Target, enhancer of rudimentary homolog: QSHTILLVQPTKRPEGRTYADYESVNECMEGVCKMYEEHLKRMNPNSPSITYDISQLFDFIDDLADLSCLVYRADTQTYQPYNKDWIKEKIYVLLRRQAQQAGK

Starting nanobody (VHH): EVQLVESGGGLVKPGGSLRLSCAASGFFFSSVDVAWFRQAPGKEREFVSAINGDGGTSYARSVKGRFTISRDNAKNSLYLQMNSLRAEDTAVYYCAAKLVKFTGNRIEVIYYWGQGTLVTVSS

Backbone model:
């Protein structure tokens, strides 16, 4: 479990910067997905499910002024930074794994 | 069909303990991430604890050290042991499962919820 800090800047205004921390990379990636999914849920609050194309989630990420995370590395006792492209890749892997587990 | 049925709620004094159960059916329980949420009157539903298919657990800061989540895959059951209960723990507790479908590029996230079980912590 690698402590992970998510850094979010929604617009070009630096005052809007915020952060969240998670116990693992996977929990952090779920948090990013949740940001987009909560937006969709507000538009369709009566739906029992949330439906989107993965490109819509990636467009949402691209539209953020900044998104990055810091992942703790026990071997160096430092935090390694990762950018939007890395986050998108980890989200894709996460969602594929979750779908395979649910489909059994 | 997916079903989640909570039980074990009740009235308990501060400092007391209670064990909640959730019976699950209609999906492959052992591979799915399951969680407890709670909702106090006038508040939004909030995360309490989760346990993934691999047994990894997480807890909200407010309950860490007092609550223990566990699962019994043979019985398709999720549990929450609540110790050192406080008045602010009073809420309806919900069992939840998050199922994901990913077909082609299309994602569908389906949330299943139980009907809830009331926990009241009062002197």

The site combined a target strand, Ile50 to Asp53, with neighboring helices. The binder's CDR3 made backbone hydrogen bonds along the strand and set Phe102 against target Ile54, Tyr92, Leu95 and Arg96. In CDR1, Asp33 lay near the like charge of target Glu30.

Residues are numbered sequentially along each chain, not by an antibody scheme. Nothing was measured: all structures and effects on binding were computed.

The first candidate, N105D in CDR3, was predicted to be harmless but no improvement, and was not kept. Asparagine and aspartate both rested against target Ile54 and bonded to it backbone to backbone, an interaction that needs no particular side chain.

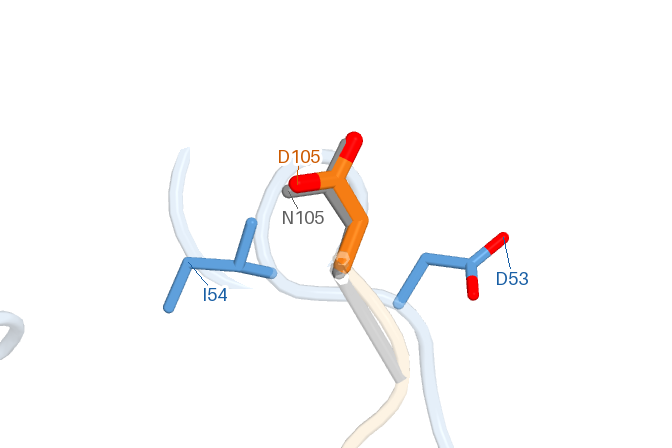
N105D beside target Asp53 and Ile54, with the old side chain gray, the new one orange and target residues blue. Dashes in these pictures mark polar contacts in a single prediction; only those that persist from model to model count as bonds in the text.

G56S/I107V ranked better and became the best design so far. In CDR3, the smaller Val107 kept the backbone bond to target Tyr52 and contact with Ile54, but no longer reached Leu95. Position 56 in CDR2 had no lasting contact before or after. Elsewhere, binder Lys98 gained a salt bridge to target Glu30, and binder Tyr111 met target Glu37, so the benefit may have been indirect.

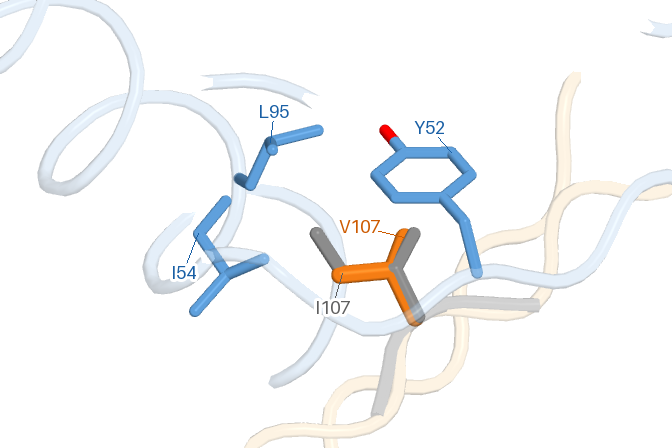
I107V with target Tyr52, Ile54 and Leu95.

With S31L/V109N, predicted affinity was far lower. Leu31 in CDR1 lost serine's hydrogen bond to the backbone of target Gln101. Asn109 in CDR3 kept its backbone bond to target Ile50 and added a hydrogen bond to Glu37, while binder Ser58 and Arg61 lost their contacts with target Glu27 and Asp21. Shielding a polar amide from water may have been costly, but neither mutation was tried alone.

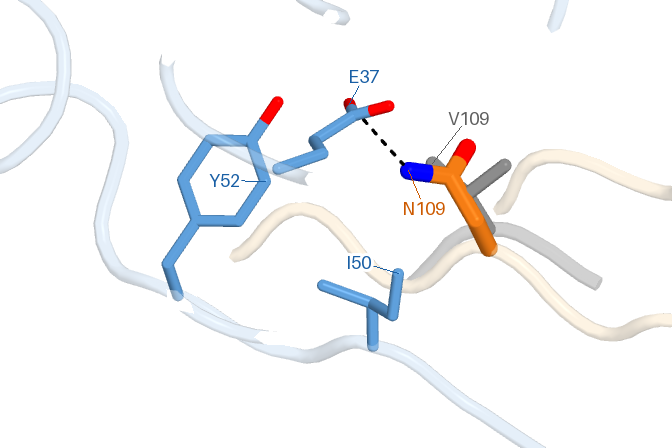
V109N with target Glu37, Ile50 and Tyr52.

N52D/V100I was computed to be unfavorable. In CDR2, Asn52 had only grazed target Arg97, whereas Asp52 put a negative charge near target Glu27. Binder Ile100 lay against target Gln98 and Ala99, as valine had. Repulsion was a plausible cause, though the lost contacts also included the salt bridge from binder Lys98.

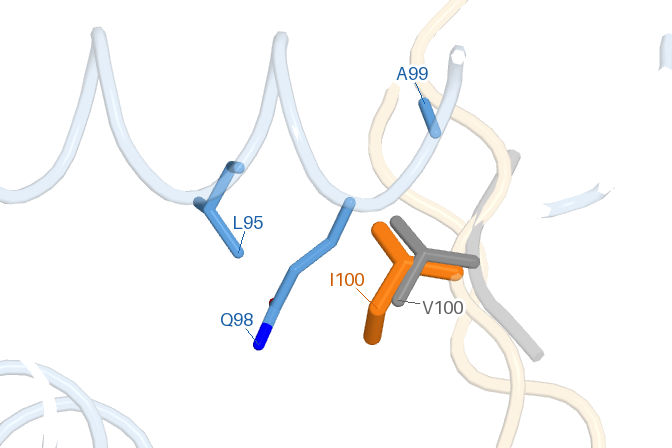
V100I with target Leu95, Gln98 and Ala99.

The CDR3 pair K98R/I110T was predicted to be helpful and was carried forward. Lys98 had paired with target Glu30; arginine instead lay along target Lys34, formed a salt bridge with Glu37 and hydrogen-bonded to Gln98. Its broad guanidinium group can serve several partners at once. Binder Thr110 kept the contact with target Ser49. The gain came despite the loss of framework salt bridges to target Asp21 and Glu23.

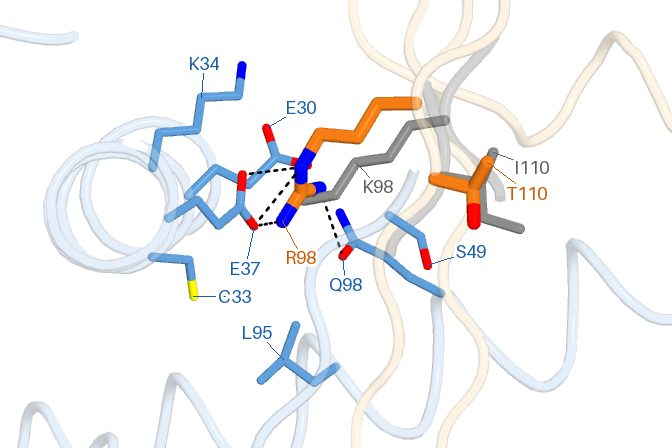
K98R/I110T with target Glu30, Lys34, Glu37, Ser49 and Gln98.

Predicted affinity was higher with S31N, which was also kept. Binder Asn31 gave up serine's hydrogen bond to target Gln101 and only brushed Gln98, which did not explain the gain. New contacts elsewhere may have: binder Asp33 paired with target Lys34, while Asn52 and Asp54 in CDR2 reached target Glu30 and Ser24.

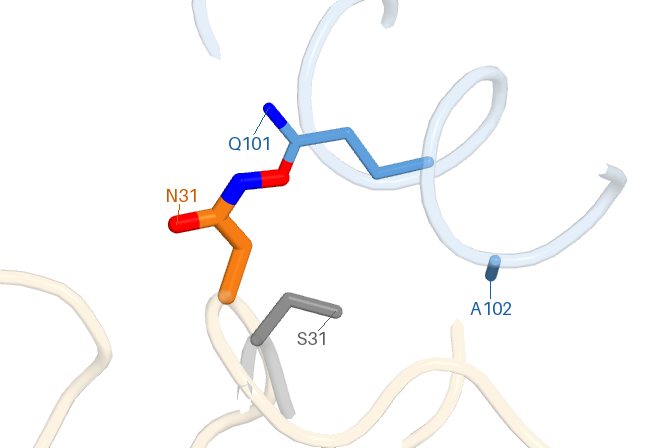
S31N with target Gln101 and Ala102.

F28Y/F102Y ranked about the same and was set aside. Binder Tyr102 covered the same patch as phenylalanine, without the backbone bond to target Arg96. In CDR1, Tyr28 traded contact with target Lys104 for a backbone bond to Gln100. The added hydroxyls seemed to be tolerated.

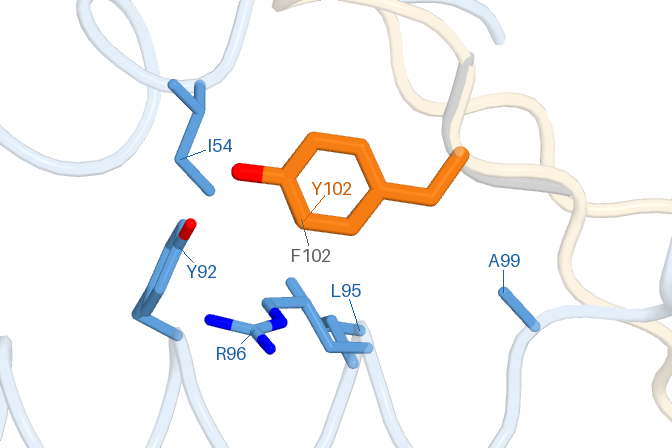
F102Y with target Ile54, Tyr92, Leu95 and Arg96.

D33N/T103D was predicted to be harmful. Binder Asn33 replaced repulsion from target Glu30 with a hydrogen bond, but forfeited the salt bridge to Lys34, and CDR2 lost its bonds to target Ser24. Binder residue 103 hardly reached target Arg96 in either form. Removing a charge conflict was therefore not enough in this pair.

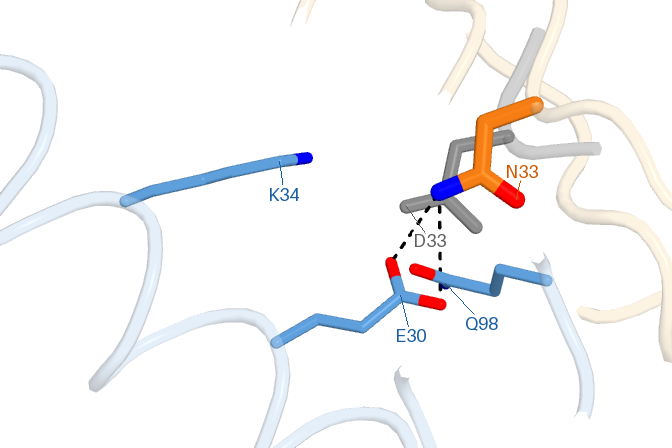
D33N with target Glu30, Lys34 and Gln98.

R98K/T110I, which restored two starting residues, ranked worse. Binder Lys98 returned to target Glu30, giving up arginine's contacts with Lys34 and Glu37, while binder Ile110 stayed against target Ser49. Salt bridges gained to target Arg97 and Asp21 apparently did not compensate.

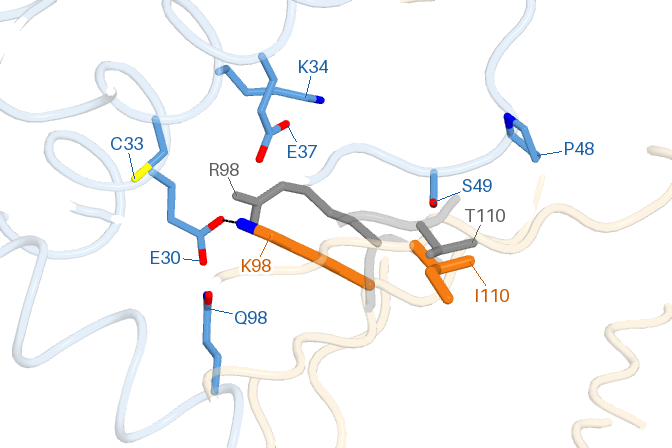
R98K/T110I with target Glu30, Lys34, Glu37 and Ser49.

D33T/T57N left predicted affinity essentially unchanged and was not adopted. Binder Thr33 lost the salt bridge to target Lys34 but touched and hydrogen-bonded to Glu30. That glutamate also gained binder Arg98 as a partner and lost binder Asn52, so the exchanges may have canceled. In CDR2, residue 57 kept its backbone bond to target Glu23.

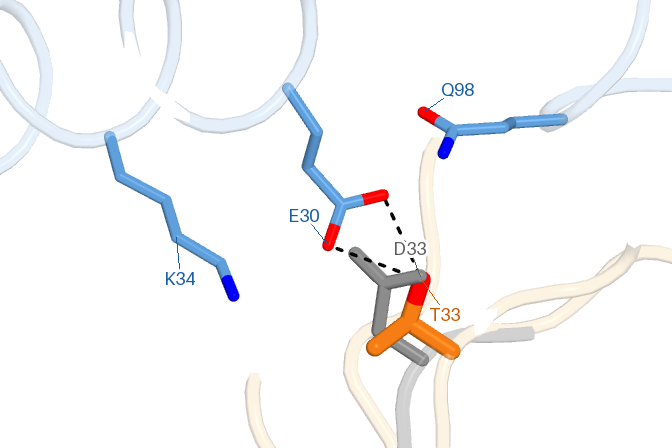
D33T with target Glu30, Lys34 and Gln98.

R106T was computed to be neutral, and arginine stayed. Binder Arg106 had lain across target Tyr52 and Asp53, which the shorter threonine only skimmed. That packing probably contributed little.

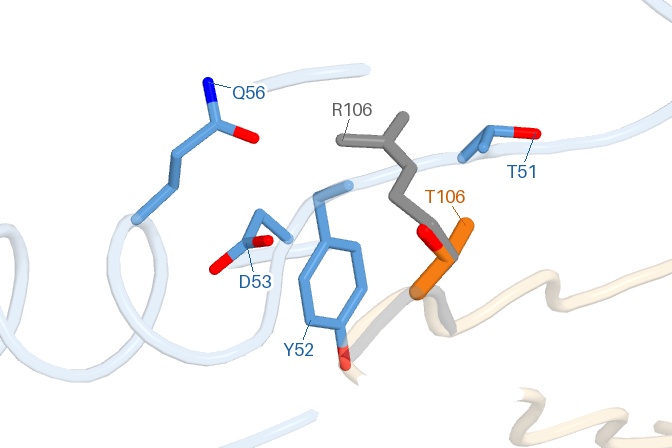
R106T with target Thr51, Tyr52 and Asp53.

T110I on its own lowered predicted affinity. Binder Thr110 had sat against target Ser49; isoleucine scarcely touched it, and binder Asn52 lost its packing against target Glu30. This candidate isolated a preference for threonine, perhaps because a small polar side chain better suits a serine in a loop.

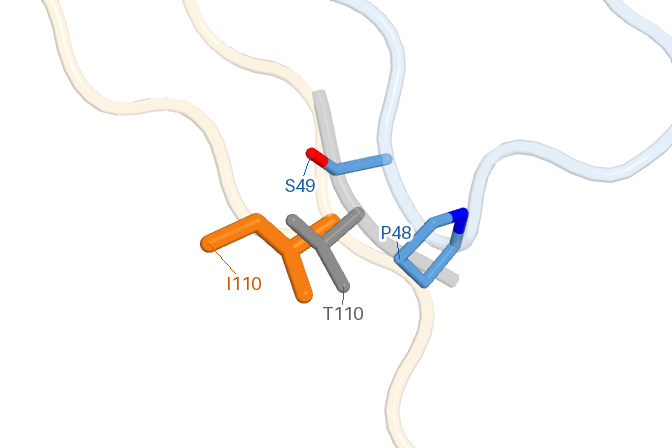
T110I with target Pro48 and Ser49.

F28T/F102M was computed to be unfavorable. Binder Phe28 had rested on target Gln101 and Lys104, whereas threonine made only glancing contacts. Binder Met102 still met target Tyr92, Leu95 and Arg96, but lost Ile54 and the backbone bond to Arg96. A flexible chain may fill this largely hydrophobic patch less well than a ring, although either mutation could have been responsible.

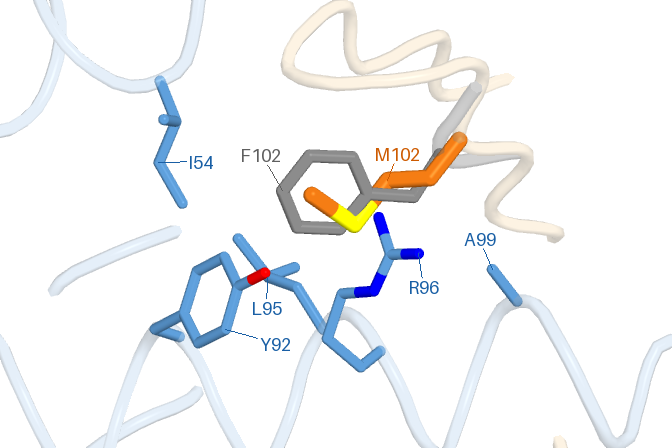
F102M with target Ile54, Tyr92, Leu95 and Arg96.

The candidate F28W/E108N ranked worse than the best design so far. Binder Trp28 kept target Gln101 but lost Lys104. In CDR3, Glu108 had hydrogen-bonded to target Ser49; the shorter asparagine bonded to Thr51 and the Ile50 backbone instead. Leaving Ser49 may have mattered, but the two mutations could not be separated.

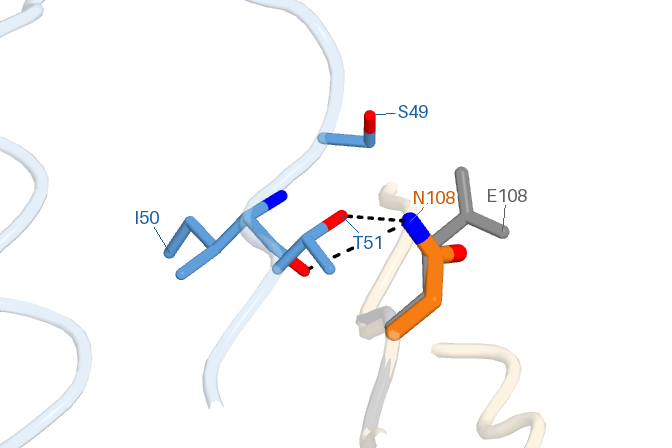
E108N with target Ser49, Ile50 and Thr51.

F28T/D54E was predicted to be harmless, with no gain to carry forward. Binder Thr28 exchanged the ring's packing for a backbone bond to target Gln100. Binder Glu54 kept the hydrogen bond to target Ser24 and reached Asn26, while losing the backbone bond to Gln1. This pointed to F102M as the cause of the earlier F28T/F102M decline, unless D54E had masked a cost here.

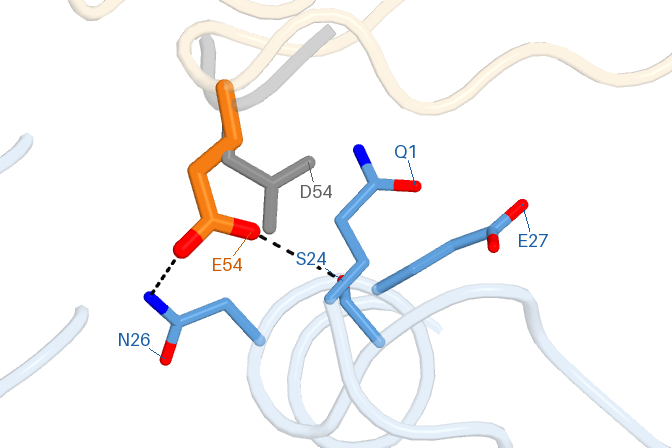
D54E with target Gln1, Ser24 and Asn26.

D33I/S58R was computed to be favorable and was kept. Binder Ile33 lay against target Glu30 without repelling it, at the price of the salt bridge to Lys34. In CDR2, Ser58 had hardly reached target Glu27; arginine formed a salt bridge with it, leaned on Tyr22 and hydrogen-bonded to the Asp21 backbone. Removing a negative charge and adding a positive one plausibly suited this acidic surface, though the credit belonged to the pair.

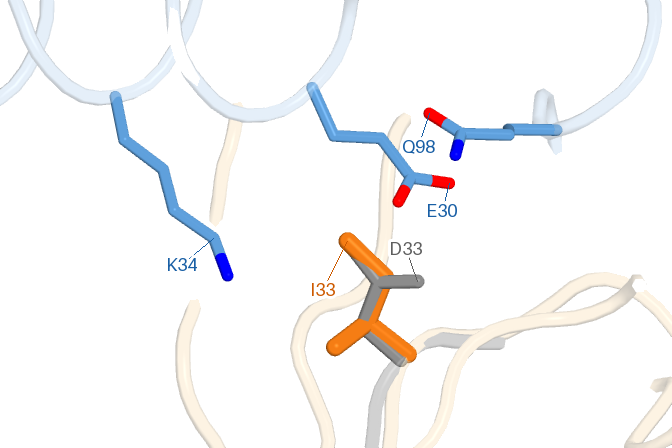
D33I with target Glu30, Lys34 and Gln98.

That candidate was the best overall. It carried S31N/D33I/G56S/S58R/K98R/I107V/I110T, ranked far better than the start, and had a confidently predicted interface.

Final nanobody: EVQLVESGGGLVKPGGSLRLSCAASGFFFSNVIVAWFRQAPGKEREFVSAINGDGSTRYARSVKGRFTISRDNAKNSLYLQMNSLRAEDTAVYYCAARLVKFTGNRVEVTYYWGQGTLVTVSS

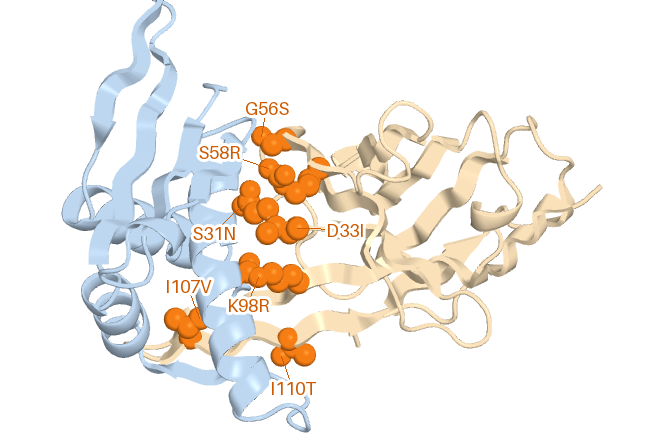
The final complex, with the target pale blue, the binder pale orange and side chains that differ from the start as orange spheres.

The predictions favored a CDR3 that paired with target Ile50, Tyr52 and Ile54 through the backbones of binder residues 109, 107 and 105. Valine served at 107 and 109, while 105 and 106 each tolerated a polar replacement. Around this pairing, the preferred binder had an aromatic ring at 102 for the hydrophobic patch, Arg98 for target Glu37, and Glu108 and the small, polar Thr110 beside target Ser49.

On the target's acidic face, from Asp21 to Glu30, the predictions favored an uncharged Ile33 together with a positive Arg58, supported by hydrogen-bonding side chains at binder positions 52, 54 and 56. Only binder Asn31 and Thr110 had their advantage shown by single mutations. Isoleucine at 110 was the clearest thing to avoid. Paired mutations also cautioned against aspartate at 52, loss of the ring at 102, D33N/T103D, F28W/E108N and, most strongly, S31L/V109N.